The binder covered a largely nonpolar surface of a bacterial oxidoreductase, formed by an exposed β-strand and the helices on either side of it. In the starting design, a binder strand paired with the target strand, and a binder helix lay along each flank. Every structure and outcome here was predicted by computer, and none was measured.

Target sequence: MKKLEGKIAVITGGSSGIGLATAKRFVEEGAHVVITGRREKELKEAAAFIMKNVTTVVGDVSLLEDLDRLYAVVKEKYGHIDILFANAGAGTIAPLAVATEAHFDQTFDVNVKGLFFTVQKALPLSKTAVRSS

Starting binder sequence: GDDDDDDDIEKFIEKTLQIISKSFDSGSSSSSSKKDKPPSLLVIFPFFKDPNDPLKELIKELLKSYPGINFRVYFLDFDNADEVFFGN

Predicted complex (target, then binder):
Amino acid sequence: MKKLEGKIAVITGGSSGIGLATAKRFVEEGAHVVITGRREKELKEAAAFIMKNVTTVVGDVSLLEDLDRLYAVVKEKYGHIDILFANAGAGTIAPLAVATEAHFDQTFDVNVKGLFFTVQKALPLSKTAVRSS
Amino acid sequence: GDDDDDDDIEKFIEKTLQIISKSFDSGSSSSSSKKDKPPSLLVIFPFFKDPNDPLKELIKELLKSYPGINFRVYFLDFDNADEVFFGN
């Protein structure tokens, strides 16, 4: 029995590592996945590895327009989200002794701003997210 | 290490699947046992190592402002899983 049959999952940072492996297992369990990541080439390879029930959206979660585009694709294709796997930002830490302002800003923009808005912008796509207003 | 990365990833994915399956009550079964209230949105943060991370509180406050949505949120890391529920 497939444990995730018919579920819609969005996986940020899904082009490699844990995000990719998770996306593949979700599809093997019957889910449809939308994966996003900054590197188009790796996303194409990830989609080939997953083989089916995968949609790729190139984007950077620290850029709100990219998040808007991600969720626009999800809304058009599936209408809702069941699972959000907020994985972007894993493994992008410089040693504190050599951190520049630019690296700090990049880390903060992905790991704080990006994660927050990844969740916030997903909320209208939950099954019960009929806008109360 | 030698192939530690692959072992850790597989263990983490199995844990993640168990968490998700528990949340949806094995979602692929027949509908006869599905009167339970599965989450409207399940959110998983797979690398939340600092239990005092202020982002965790910011996410909690965001989700509390949407009381009509039944969230279930998991803040995980490779060494342990910290299960946190948000919902009405």

Replaced residues belong to the binder, and the residues they touch belong to the target. Each mutant was built on, and compared with, the best design so far.

The first mutant combined E14->D, in the first helix, with S40->D, just before the pairing strand. E14 formed a salt bridge with R25, and S40 hydrogen-bonded to T128. The calculation was indifferent, and the starting design was retained. Both interactions survived, suggesting that aspartate could fill either role.

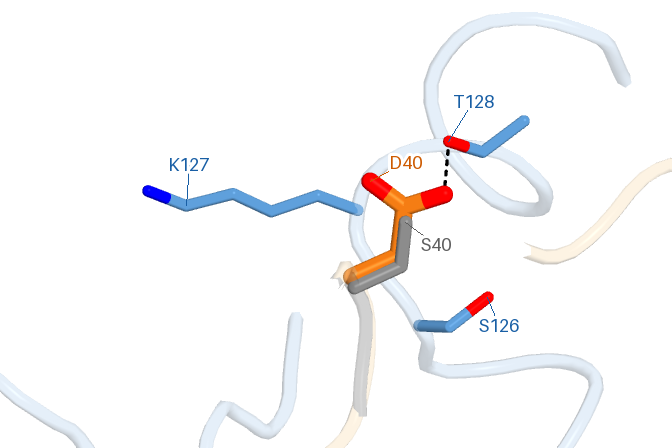
S40->D near target S126, K127 and T128, with the old side chain gray, the new one orange and target residues blue. Throughout, dashed lines are the polar contacts of just the one model drawn; some don't hold up in repeat predictions, and the text doesn't count them.

S40->D was next paired with F47->G, which removed a strand side chain resting on A90. Performance in silico was about the same. D40 again bonded to T128, while G47 only grazed A90 and G91, so the ring appeared dispensable.

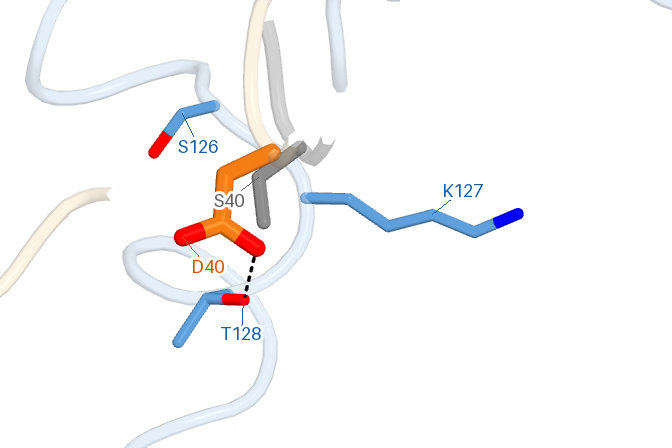
S40->D beside target S126, K127 and T128.

F24->Y, S40->K and I59->F altered, respectively, a first-helix contact with K7, D82 and I83, the bond to T128, and second-helix packing against F116 and V119. The calculation disfavored this mutant. F59 kept its partners, but Y24 held only K7 and K40 lost the hydrogen bond; either loss may have mattered.

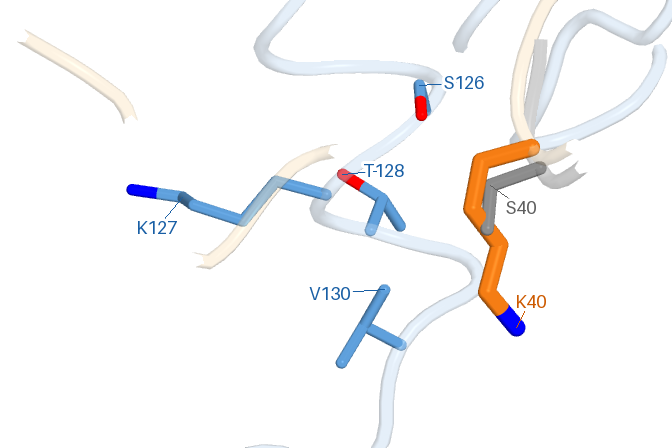
S40->K with target S126, K127, T128 and V130.

Another mutant carried L42->F, L62->A and I69->L. L42 paired through its backbone with D82 and L84, L62 lay against F116, V119, Q120 and L123, and loop residue I69 touched L123. It underperformed in silico. The pairing and the loop contact persisted, but A62 reached only F116, and binder I20, F24 and L58 each lost packing. The cost may have been spread across both helices.

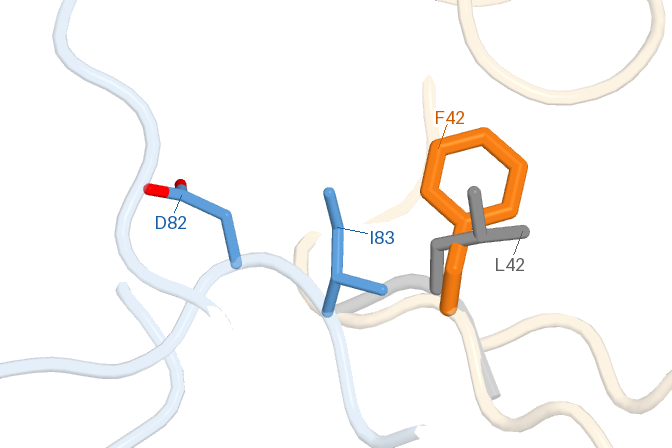
L42->F next to target D82 and I83.

F12->M, F47->L and F78->M exchanged rings that touched I18 and F85, A90, and I18, respectively, for nonaromatic side chains. The calculation registered no real change. M12 kept I18, whereas L47 and M78 made only glancing contacts. None of these rings seemed essential.

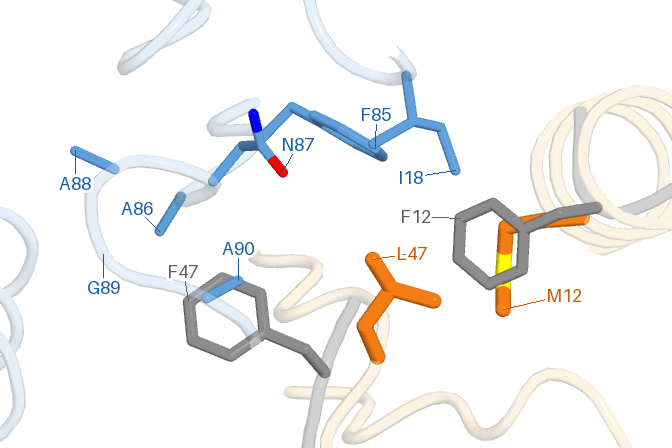
F47->L and F12->M around target I18, F85 and A86 to A90.

L58->H, L62->N and F78->D introduced polar groups. Both leucines had packed against F116, L62 also reaching V119, Q120 and L123, and F78 had touched I18. The mutant performed on a par with the starting design. H58 moved to V112, N62 kept only F116, and D78 made no lasting contact. New packing by binder I13 and L41 may have compensated; broad coverage from position 62 was apparently not required.

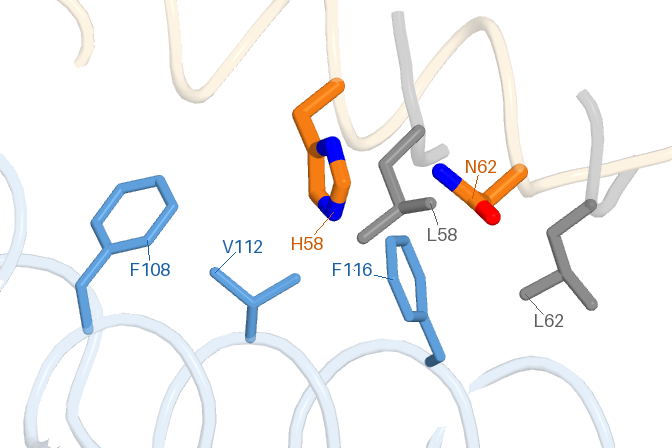
L62->N and L58->H near target F108, V112 and F116, with the old binder superimposed on the new pose.

In the pairing strand, F45->L and P46->Y replaced residues that touched A86, L115 and V119, and F85, A86 and N87, respectively. The pair was disfavored by the calculation. Y46 added backbone hydrogen bonds to A86 and A88, which proline, lacking an amide hydrogen, could not fully provide, but L45 hardly reached A86 or V119. Losing the ring between the target strand and helix probably outweighed the extra pairing.

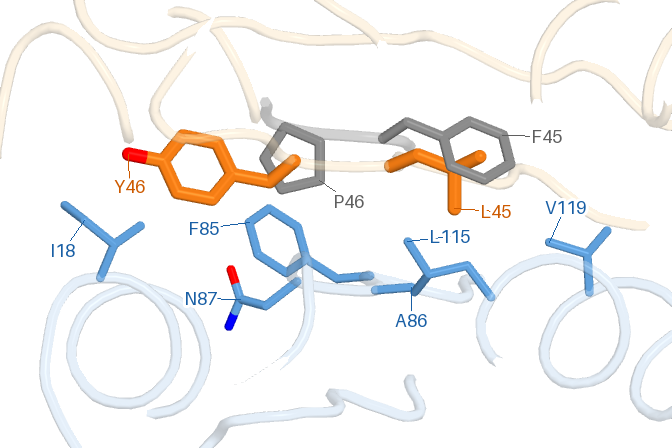
P46->Y and F45->L among target I18, F85, A86, N87, L115 and V119.

I13->V and T16->V, in the first helix, were combined with F48->E in a loop. I13 sat against A21, T22 and R25, T16 brushed F26 and F85, and F48 touched L115. This mutant outperformed the starting design in silico and became the best design so far. V13 kept the same partners, E48 had no stable contact, and V16 now packed against both target rings. Exchanging a hydroxyl for a methyl in this nonpolar site plausibly helped, although that replacement was not tested alone.

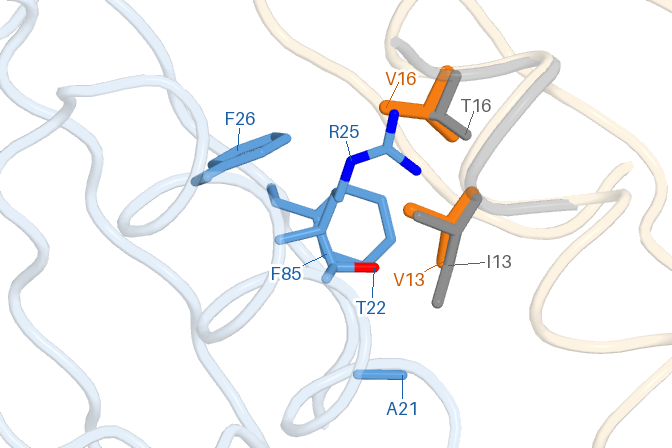
I13->V and T16->V facing target A21, T22, R25, F26 and F85.

L58->E and Y66->R placed charges where the binder touched F116 and L123, respectively. The calculation disfavored the result. E58 still met F116, but R66 scarcely touched L123. Charge probably suited these nonpolar partners poorly, even though histidine had been tolerated at 58.

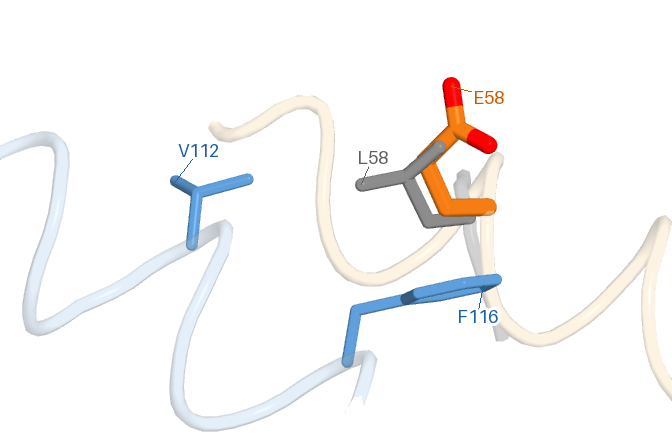
L58->E near target V112 and F116.

V16->N, I59->T and F78->Y added polarity at contacts with F26 and F85, V119, and I18, respectively. In silico, the mutant underperformed by a wide margin. Y78 kept I18, but neither N16 nor T59 held a contact. Lost nonpolar packing at 16 and 59 was the likely cause.

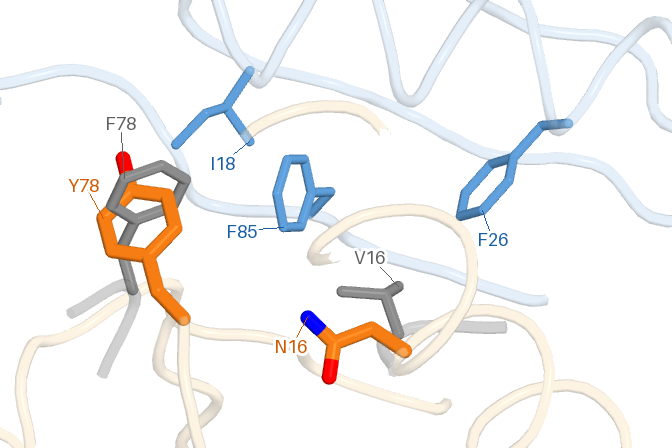
V16->N and F78->Y with target I18, F26 and F85.

F47->T was tested with N70->D. F47 by then touched A90 and L115, while loop residue N70 had no persistent partner. The calculation favored this mutant, and it was carried forward as the best design so far. Neither new side chain held a target contact, but binder S40 gained a backbone hydrogen bond with K127, and binder N52 bonded to the backbone of N111. The benefit may have been indirect; removing the ring had not sufficed in the glycine or leucine mutants.

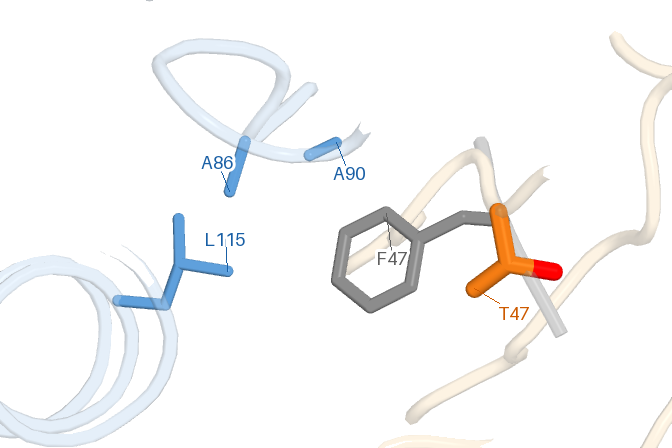
F47->T near target A86, A90 and L115.

The next replacements were P46->N, P51->Y and P54->E. P46 touched F85 and N87, loop residue P51 had no regular partner, and second-helix P54 touched V112. The mutant underperformed in silico. N46 hydrogen-bonded to A86 and N87, and Y51 and E54 packed on F108 and V112. However, E54 approached the like-charged D109, and binder N52 lost its bond. These costs, or the flexibility gained by removing prolines, may have outweighed the added contacts.

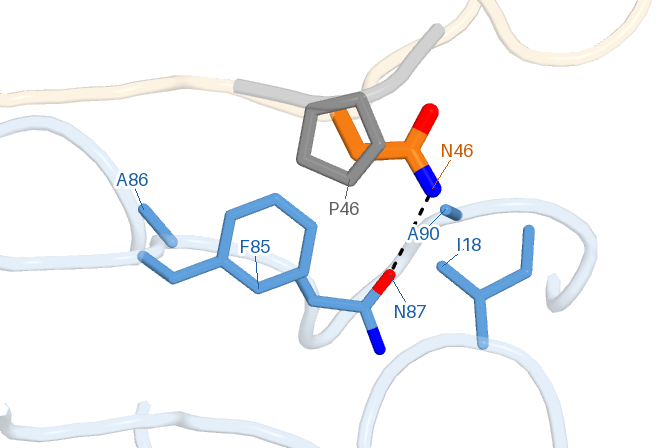
P46->N among target I18, F85, A86, N87 and A90.

P51->Y was also combined with L42->V and I44->L. L42 paired with D82 and L84, and I44 paired with L84 and A86 while packing on F85. This combination was disfavored by the calculation. The strand contacts remained and Y51 reached I93, but the bonds from binder S40 to K127 and N52 to N111 disappeared, perhaps reflecting a small shift in the binder's position.

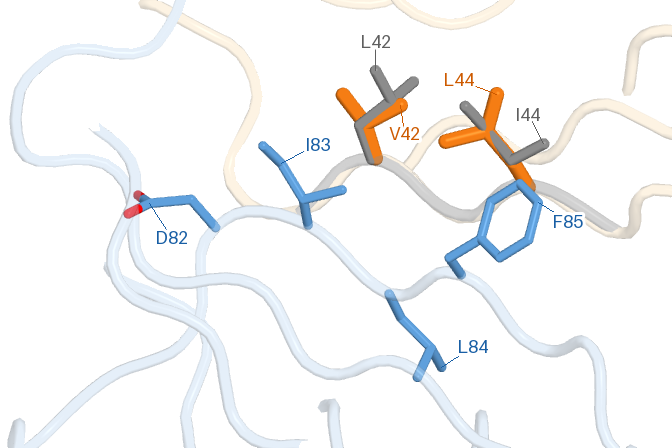
I44->L and L42->V along target D82, I83, L84 and F85.

I44->L was then joined by F45->I, replacing the ring that touched A86, L115 and V119. The mutant underperformed the best design so far in silico. L44 preserved the pairing, but I45 retained only L115. As with leucine, a smaller side chain at 45 seemed to fill the site poorly.

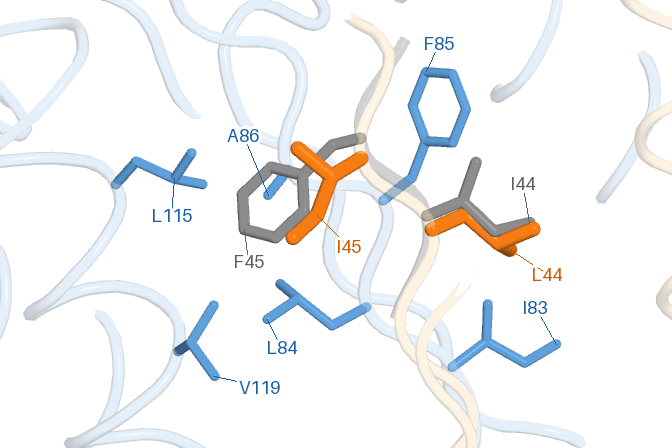
I44->L and F45->I against target I83 to A86, L115 and V119.

E14->L and I44->M changed the salt-bridge partner of R25 and the strand residue lying on F85. The calculation strongly disfavored them. M44 kept the strand contacts, whereas L14 lost the salt bridge that aspartate had preserved. That loss probably contributed, as may methionine's weaker preference for strands compared with β-branched isoleucine.

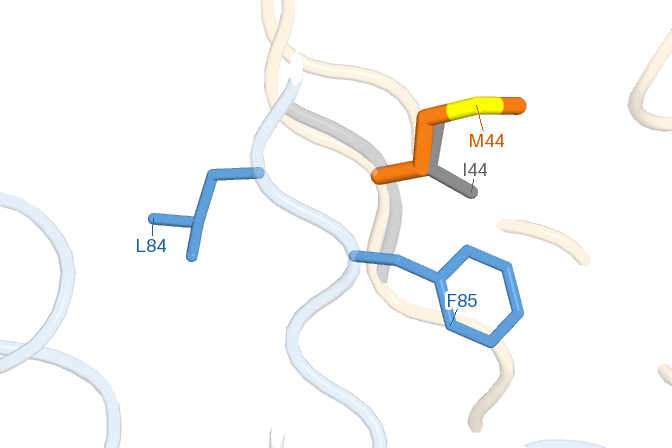
I44->M beside target L84 and F85.

V43->D and N52->H replaced a strand residue packed against L84 and V119 and the loop residue bonded to N111. This mutant was heavily disfavored by the calculation. No reliable pose emerged, so its contacts could not be interpreted. Placing a carboxylate in a nonpolar site was a plausible cause, although the histidine could have contributed.

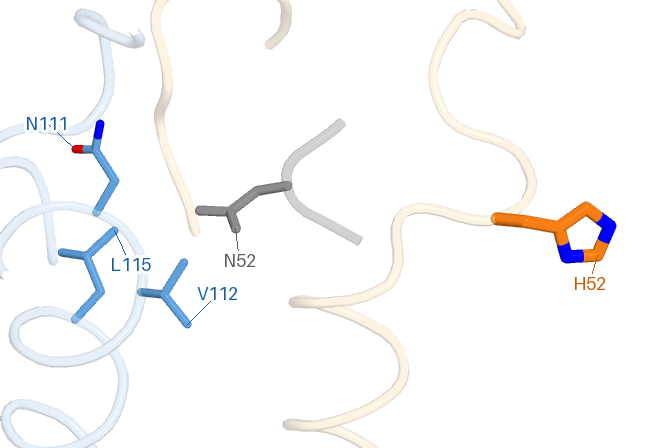
N52->H near target N111, V112 and L115, with the mutant superimposed on the earlier design's pose.

F71->W enlarged a second-strand ring touching V119 and L123, and F78->V shortened the side chain on I18. In silico performance fell sharply. W71 kept both partners, V78 barely reached I18, and binder N52 and P54 lost their contacts. Since other replacements at 78 had been tolerated, crowding by tryptophan was a possibility, but the contacts did not explain so large a drop.

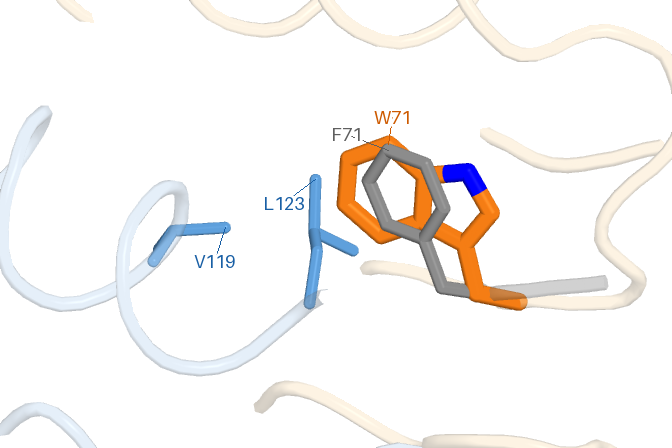
F71->W with target V119 and L123.

L17->E and L42->Y altered a first-helix residue packed against R25, F26 and E29, and the strand residue paired with D82 and L84. The mutant greatly underperformed in silico. Y42 maintained the pairing, and E17 formed salt bridges with K3 and R25. However, E17 lost F26 and lay near the like-charged E29, while binder E14 lost its bridge to R25. The new ion pairs probably did not repay these costs.

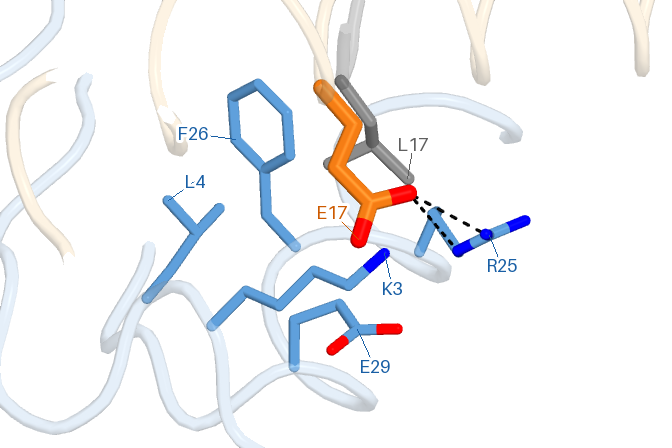
L17->E among target K3, L4, R25, F26 and E29.

The best design overall carried I13->V, T16->V, F47->T, F48->E and N70->D. It was favored over the start by the calculation, and its interface was predicted with confidence.

Final binder sequence: GDDDDDDDIEKFVEKVLQIISKSFDSGSSSSSSKKDKPPSLLVIFPTEKDPNDPLKELIKELLKSYPGIDFRVYFLDFDNADEVFFGN

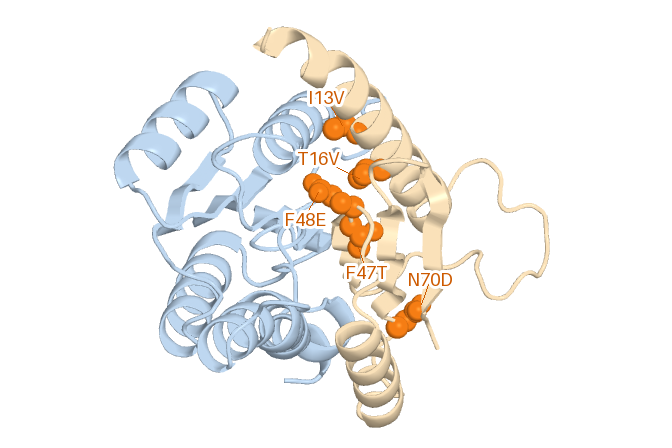
The final complex, with the target pale blue, the binder pale orange and side chains that differ from the start as orange spheres.

The predictions favored a binder strand paired through residues 42 and 44 with target D82, L84 and A86, with nonpolar packing on both sides. On one side, binder V16, L17 and I20 covered target F26, V16 also reached F85, and an acidic residue at 14 met R25. On the other, the preference was for a small nonpolar residue at 43, phenylalanine at 45 and 71, and nonpolar side chains at 59 and 66, together covering target L115, V119 and L123. Hydrogen bonds from binder S40 and N52 accompanied the best pose, while binder positions 12, 47, 48 and 78 did not need aromatic rings.

Because replacements came in groups, these preferences remained inferences. The predictions argued against polar or charged side chains at binder 16, 17 and 43, acids near target E29 or D109, a smaller residue at 45, and departures from L42 and I44. Extra hydrogen bonds or salt bridges did not improve the predicted outcome when nonpolar packing was given up alongside them.